# Side-chain chemistry of a minibinder against an L,D-TPase domain protein

A surface that mixes nonpolar groups with lysine and arginine poses a chemical problem: a binder must cover the former without leaving the charges stripped of water and unpaired. The L,D-TPase catalytic domain-containing protein from Actinoallomurus presents such a surface to a helical, 91-residue minibinder.

Target sequence: MSISPGTRAAAVAAGAALSLTLAGCGGSDHKAASGKPAGDAPAAKPSTASYDFGNGPSTIATARNATVDIYKEAGDPSPSIKLQSPNPDGAPRVFLVMDSKPGWLHVFLPVQPNGSTGWITTREVRTAKTNYWLQVLQSGHRLKLYRGKKMLISTPAAIGKSDTPTPGGAYYLTELLQPPNPNGDYGPYAYGLSGQSTALTQFNGHDPVIGIHGTNQPKLLGTSVSHGCVRISNAMITKLAKTLPLGTPVQISA

Starting binder sequence: MESRFERQERLFRRIDRILMRLRSASFAMGEDSEKVERLTAASLRFDEAREAFRRGSSEERRRTIREVLRILREAREVLSPEERRELEEAL

The two are predicted to dock like this:
């Protein structure tokens, strides 16, 4: 995938300037953005699991090497999948840790279906901790930033329309992009999440990754208008971009 | 012919990118939480300064440049020599 001016990635790790269109991020009045419905897709439901990320620090694992082996179970003799680092958009490969055993980390995966987990060895990663986490409240149309149990930000958000919903569940921030036009549809920053749309199989020719980004239509904040992405004001997405590490947990709740 | 304002904005974008990258790298390497916190604070103060520069009068812009220099001096206090060199090369 080559770089385009519309979604140029300013990857956190020294990635080349790339373009990526996050799924559900279209918000203009036009029919220019199109998604392909997941009509006959398997009936697997999106994860609605709720985690208490405020009850202690979260551990984030960052890949040491160009690849990370993902095991179905800790101790398996061979991996089930292999992921690249950096990712296709030039971001370092990160994982949010759920649990651990000696030599092993149980992690959320940025693969379908949403909520997938797997095991990685501790020697393939470096770890760091964060007390930050995000909460997206769908019915309340809000995004909240917490440090532990302390709420630092509460801001209006736009979310997905009923036929292209923002799927509930536990996710984490996988990448941070700086769109080429900070006054455009995505605003000055766009995060990708570890989950994808449950209603679309592609968006603008790309995987329908759920995003959190700015907007040039702040009057639509507080409404259900997107194809699944979460939109917030440009001031707020900028504050998040300057504060949060990749791997920060995101809880999307009804 | 690039204006003084445009040249300053281009420089500010470079500084912004480097501060964010250094913070992210420090976090990914599991470095001291104080270093990460101070680089976070530097990035947020720098963003406030950039906003003030865009909207400001000549006097406000002069004050903003002095603030940026203070932010960079304070950020350097937690950077390695290699990181300091990288930041200086962007200037």
């Amino acid at each position: 995938m080559s770089i385009s001016p519309g979604t140029r990635a300013a990857a956190v790790a020294a990635g080349a300037a790339l373009s990526l269109t996050l799924a559900g991020c279209g918000g203009s009045d036009h029919k220019a953005a199109s998604g392909k419905p997941a009509g006959d897709a398997p009936a697997a439901k999106p994860s609605t699991a709720s985690y208490d990320f405020g009850n202690g620090p979260s551990t984030i694992a960052t890949a040491r090497n160009a690849t990370v082996d993902i095991y179905k179970e800790a101790g398996d003799p061979s991996p089930s999948i292999k992921l690249q680092s950096p990712n296709p958009d030039g971001a370092p490969r990160v994982f949010l840790v759920m649990d651990s055993k000696p030599g092993w980390l149980h992690v959320f995966l940025p693969v379908q279906p949403n909520g997938s987990t797997g095991w990685i060895t501790t020697r393939e990663v470096r770890t760091a901790k964060t007390n930050y986490w995000l909460q997206v409240l769908q019915s309340g149309h809000r995004l909240k930033l917490y440090r532990g149990k302390k709420m630092l930000i509460s801001t209006p958000a736009a979310i997905g329309k009923s036929d292209t919903p923002t799927p509930g569940g536990a996710y984490y921030l996988t990448e941070l992009l700086q769109p080429p036009n900070p006054n455009g549809d995505y605003g000055p920053y766009a995060y990708g999440l570890s989950g994808q749309s449950t209603a679309l199989t592609q968006f603008n020719g790309h995987d329908p990754v759920i995003g959190i980004h700015g907007t040039n239509q702040p009057k639509l904040l507080g409404t259900s208008v997107s194809h699944g992405c979460v939109r917030i004001s440009n001031a707020m997405i900028t504050k998040l971009a300057k504060t949060l590490p990749l791997g920060t947990p995101v809880q999307i709740s009804a | 012919m690039e204006s003084r304002f445009e040249r300053q904005e281009r420089l500010f974008r470079r500084i912004d990118r480097i501060l964010m990258r250094l913070r992210s790298a420090s976090f990914a390497m599991g470095e001291d939480s104080e270093k990460v916190e101070r680089l976070t604070a530097a990035s947020l103060r720098f963003d406030e300064a950039r906003e003030a520069f865009r909207r400001g009068s000549s006097e406000e812009r002069r004050r903003t440049i002095r603030e940026v220099l203070r932010i960079l001096r304070e950020a350097r206090e937690v950077l390695s020599p290699e990181e300091r060199r990288e930041l200086e090369e962007a200037l």

All structures and binding effects here are computed estimates, not measurements. Each round alters the working design, the best so far, and residues belong to the binder unless assigned to the target.

## 1. R21I, F27W and G30S

In the starting design, F27 on helix 1 rests against target I60, A128, K129 and P245, while R21 grazes target A14 and loop residue G30 grazes target T127 and A128. The complex with R21I, F27W and G30S is predicted to hold far less tightly, and the swaps are dropped.

No reliable binding arrangement emerges. Tryptophan may be too bulky here, but losing arginine's charge or glycine's flexibility could also be responsible.

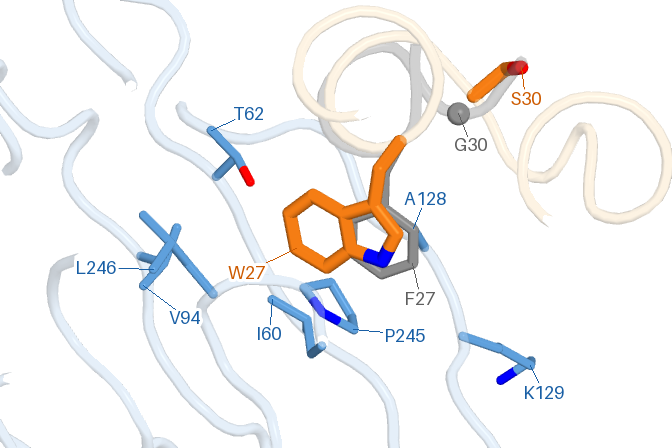
F27W and G30S near target I60, A128, K129 and P245, with old side chains gray, new ones orange and target residues blue. Here and below, any dashes link polar atoms that lie close in one sampled model; a bond that most other predictions lack is treated as absent in the text.

## 2. T40I

T40, on helix 2, only brushes target K242 and T243. The T40I variant is expected to associate more readily and becomes the working design.

I40 lies against target Y132 and T243. E37 gains a hydrogen bond to target Y132, while D16 loses one to target Y189. Replacing a hydroxyl with a larger hydrocarbon group probably improves packing beside the aromatic ring.

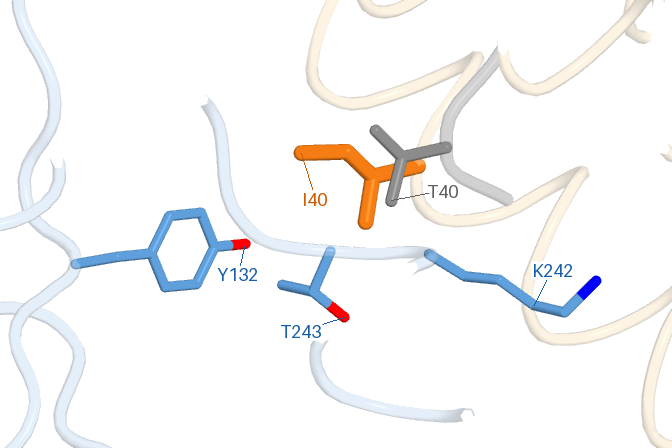
T40I with target Y132, K242 and T243.

## 3. I40F and L44N

I40 meets target Y132 and T243, and L44, one turn along, meets target K239. Once I40F and L44N are made, the modelled interaction is severely undermined, and neither is kept.

The variant cannot be placed with confidence. A rigid ring may crowd position 40, or polar asparagine may suit the lysine's hydrocarbon stem poorly.

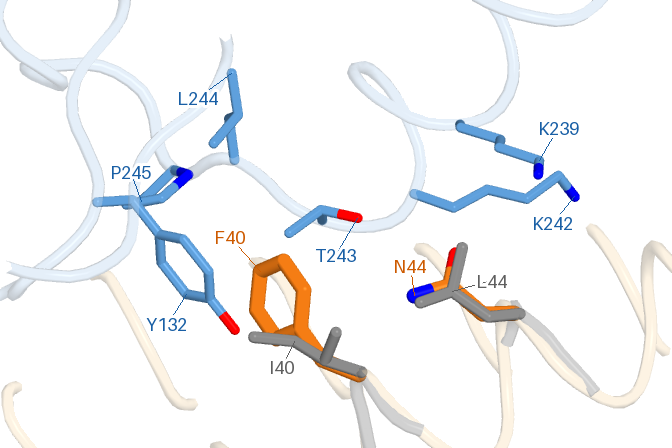
I40F and L44N overlaid on the earlier design's pose, near target Y132, K239, K242 and T243.

## 4. E37M, S43A and E86A

E37 hydrogen-bonds to target Y132, S43 leans on target K242, and E86 on helix 4 has no lasting contact. With E37M, S43A and E86A, the computed complex is far less tight, and the working design stands.

M37 merely skims target Y132. A43 still meets target K242, but R23 stops packing there, and D16 regains its bond to target Y189. The lost hydrogen bond at position 37 is a plausible cause, though not an isolated one.

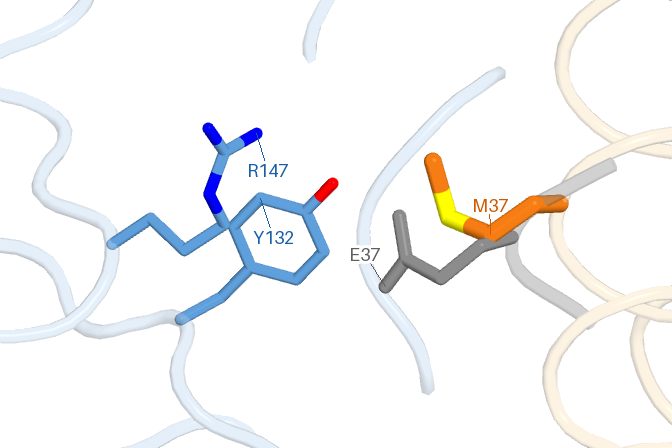
E37M with target Y132 and R147.

## 5. D32S and D47T

Loop residue D32 has no regular target partner, whereas D47 on helix 2 forms a salt bridge with target K242. The variant carrying D32S and D47T is predicted to associate more readily, and both swaps are carried forward.

T47 hydrogen-bonds to target K242, R50 no longer holds its positive charge near that lysine, and R23 gains a hydrogen bond to the backbone of target L244. The interface may settle more favorably, although neither swap can take sole credit.

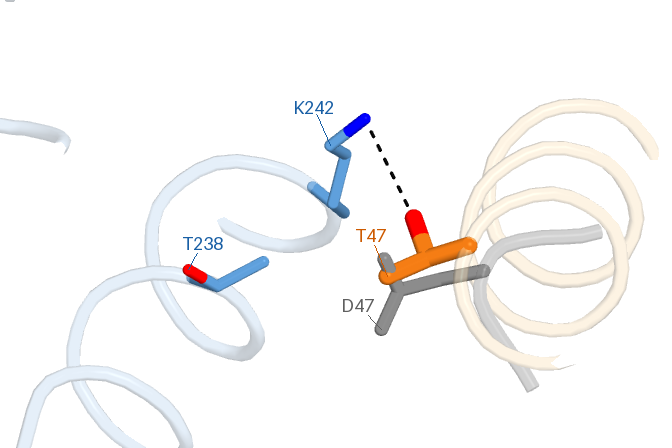
D47T with target T238 and K242.

## 6. D16E, T47D and A90V

Target K242 is held by a salt bridge from D16 and a hydrogen bond from T47; A90 lacks a stable contact. Once D16E, T47D and A90V are made, the predicted interaction is undermined, so they are discarded.

E16 and D47 both pack against and form salt bridges with target K242. A second carboxylate may cost more in lost hydration than it returns, though the other two swaps could contribute.

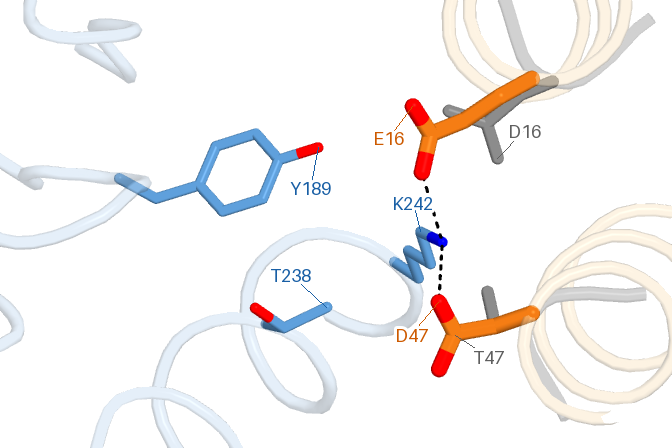
D16E and T47D with target Y189, T238 and K242.

## 7. S43A

S43, on helix 2, sits against target K242. The S43A complex is modelled to be about as tight as that of the working design, which keeps serine.

Alanine preserves the contact, so the hydroxyl appears dispensable. This suggests that E37M or E86A lies behind the loss in round 4.

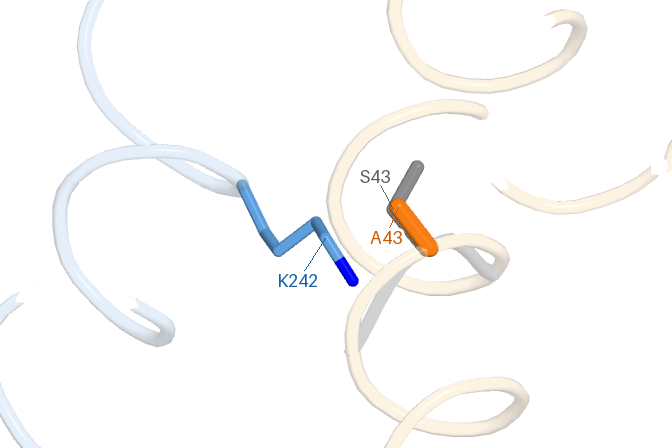
S43A with target K242.

## 8. F12L, R50M and R63E

F12, R50 and R63, on helices 1, 2 and 3, make no persistent target contact. With F12L, R50M and R63E, the binder is expected to associate more readily, and all three enter the working design.

The new residues also lack such contact, so the contacts do not explain the gain. A lower positive charge might suit this basic site.

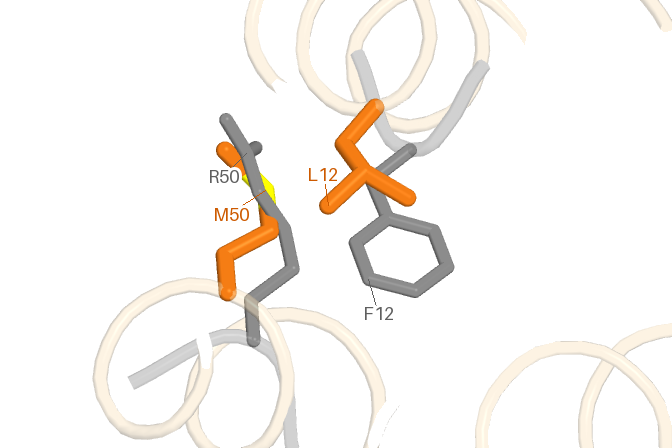
F12L and R50M, with no target residue near enough to draw.

## 9. M29R

M29, at the end of helix 1, lies along target R126. Once M29R is made, the computed interaction is essentially preserved, and methionine stays.

R29 scarcely reaches target R126, perhaps through charge repulsion, which suggests that this packing contributes little.

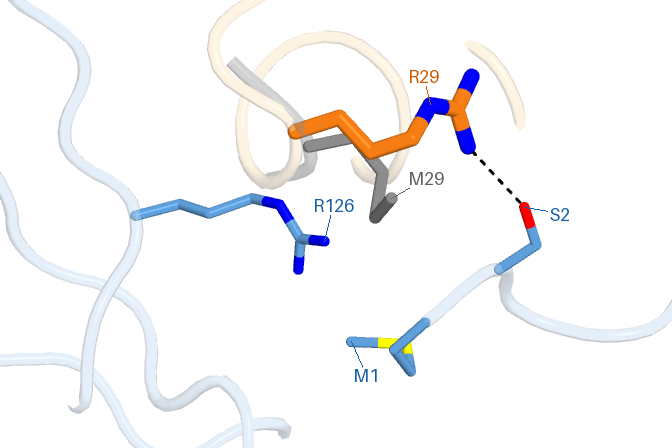
M29R with target M1, S2 and R126.

## 10. R23K

R23, on helix 1, hydrogen-bonds to the backbone of target A241 and L244 and rests on target K242. The R23K complex is predicted to hold about as tightly, and arginine is retained.

Lysine loses only the bond to target L244, so one backbone partner seems sufficient.

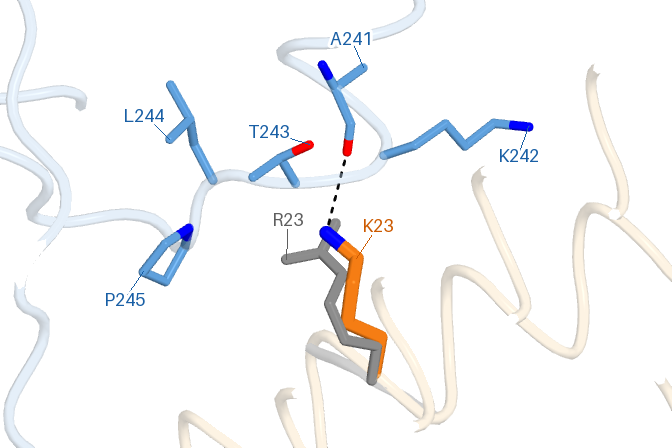
R23K with target A241, K242 and L244.

## 11. F27Y, E86P and E89F

F27 nestles among target I60, A128, K129, T130 and P245, while E86 and E89 have no consistent partners on the target. The variant with F27Y, E86P and E89F is expected to associate far less readily and is set aside.

Y27 hydrogen-bonds to the backbone of target T243 but keeps only its packing with target P245. The hydroxyl may draw the ring out of place, though proline could also disrupt helix 4, and E89F is not tested alone.

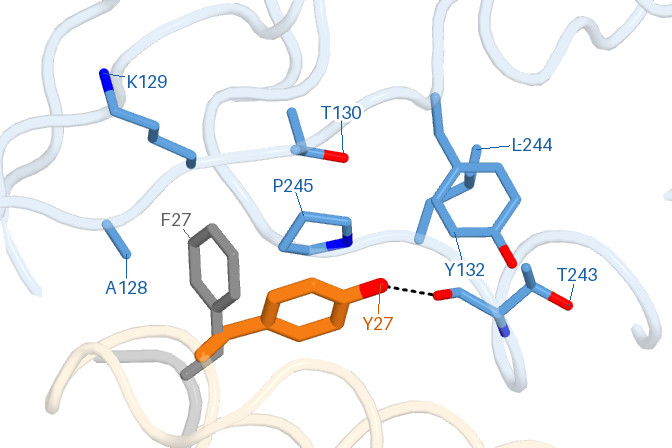
F27Y with target A128, K129, T130, T243 and P245.

## 12. E82V

E82, on helix 4, makes glancing contact with target P5. Once E82V is made, the modelled interaction is about the same, and the swap is not adopted.

Valine loses that contact, which is probably incidental.

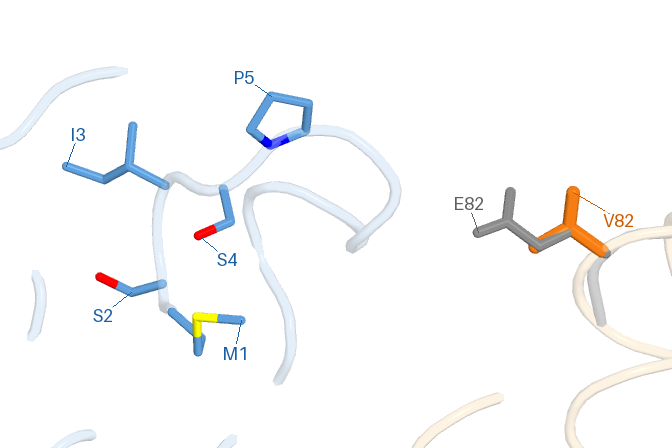
E82V with target residues M1 to P5.

## 13. R23K, M29R and A90V

R23 bonds to the backbone of target A241 and L244, M29 meets target R126, and A90 has no settled contact. The complex with R23K, M29R and A90V is computed to be about as tight, leaving the working design unchanged.

K23 and R29 behave as they do singly, and V90 gains no contact. Tolerance of A90V here points toward D16E or T47D in round 6.

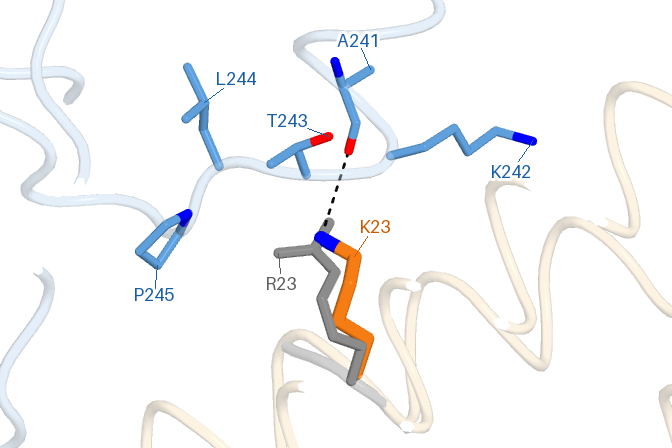
R23K beside target residues A241 to P245.

## 14. M29E

M29 again starts against target R126. The M29E variant is predicted to associate about as readily as the working design and is not retained.

E29 keeps the packing and adds a salt bridge to target R126. Competition from water may cancel the benefit of this ion pair.

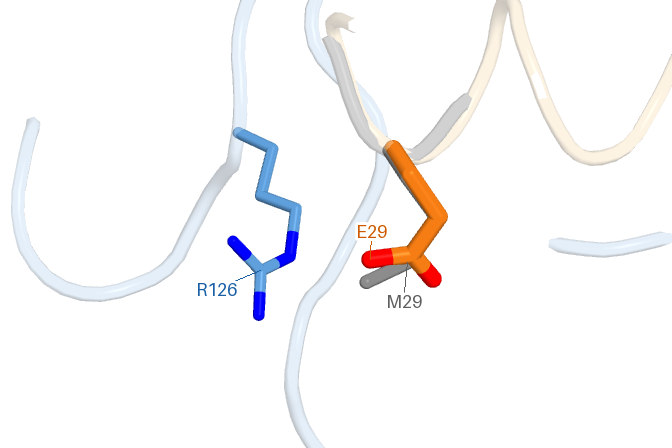
M29E with target R126.

## What the target wants from a binder

The best design is that of round 8, combining F12L, D32S, T40I, D47T, R50M and R63E. Its interface is confidently modelled, and its predicted binding far exceeds that of the start.

Final binder sequence: MESRFERQERLLRRIDRILMRLRSASFAMGESSEKVERLIAASLRFTEAMEAFRRGSSEERRETIREVLRILREAREVLSPEERRELEEAL

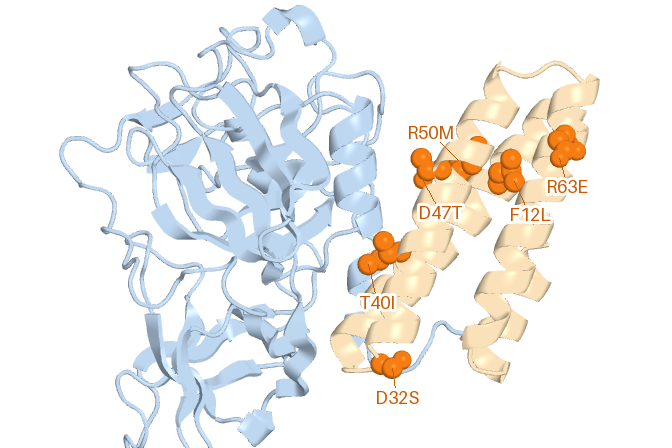
The final complex, with the target pale blue, the binder pale orange and side chains that differ from the start as orange spheres.

The predictions favor an interface carried by helices 1 and 2. Its nonpolar part comprises F27 between the target's strands and its P245, M20 against target Y189, A241 and K242, I40 against target T243, and L44 along target K239 and K242. Only isoleucine at 40 is shown to help on its own.

The favored polar partners are aspartate at 16 and neutral threonine at 47 for target K242, arginine or lysine at 23 for the target backbone, and glutamate at 37 for target Y132. Position 43 accepts serine or alanine, position 29 tolerates either charge, and less positive charge outside the interface may help.

The predictions argue against larger or more polar rings at 27, an aromatic at 40, a polar residue at 44, losing the hydrogen bond at 37, and a second acid beside target K242. Each caution is tentative, because each rests on swaps made in combination.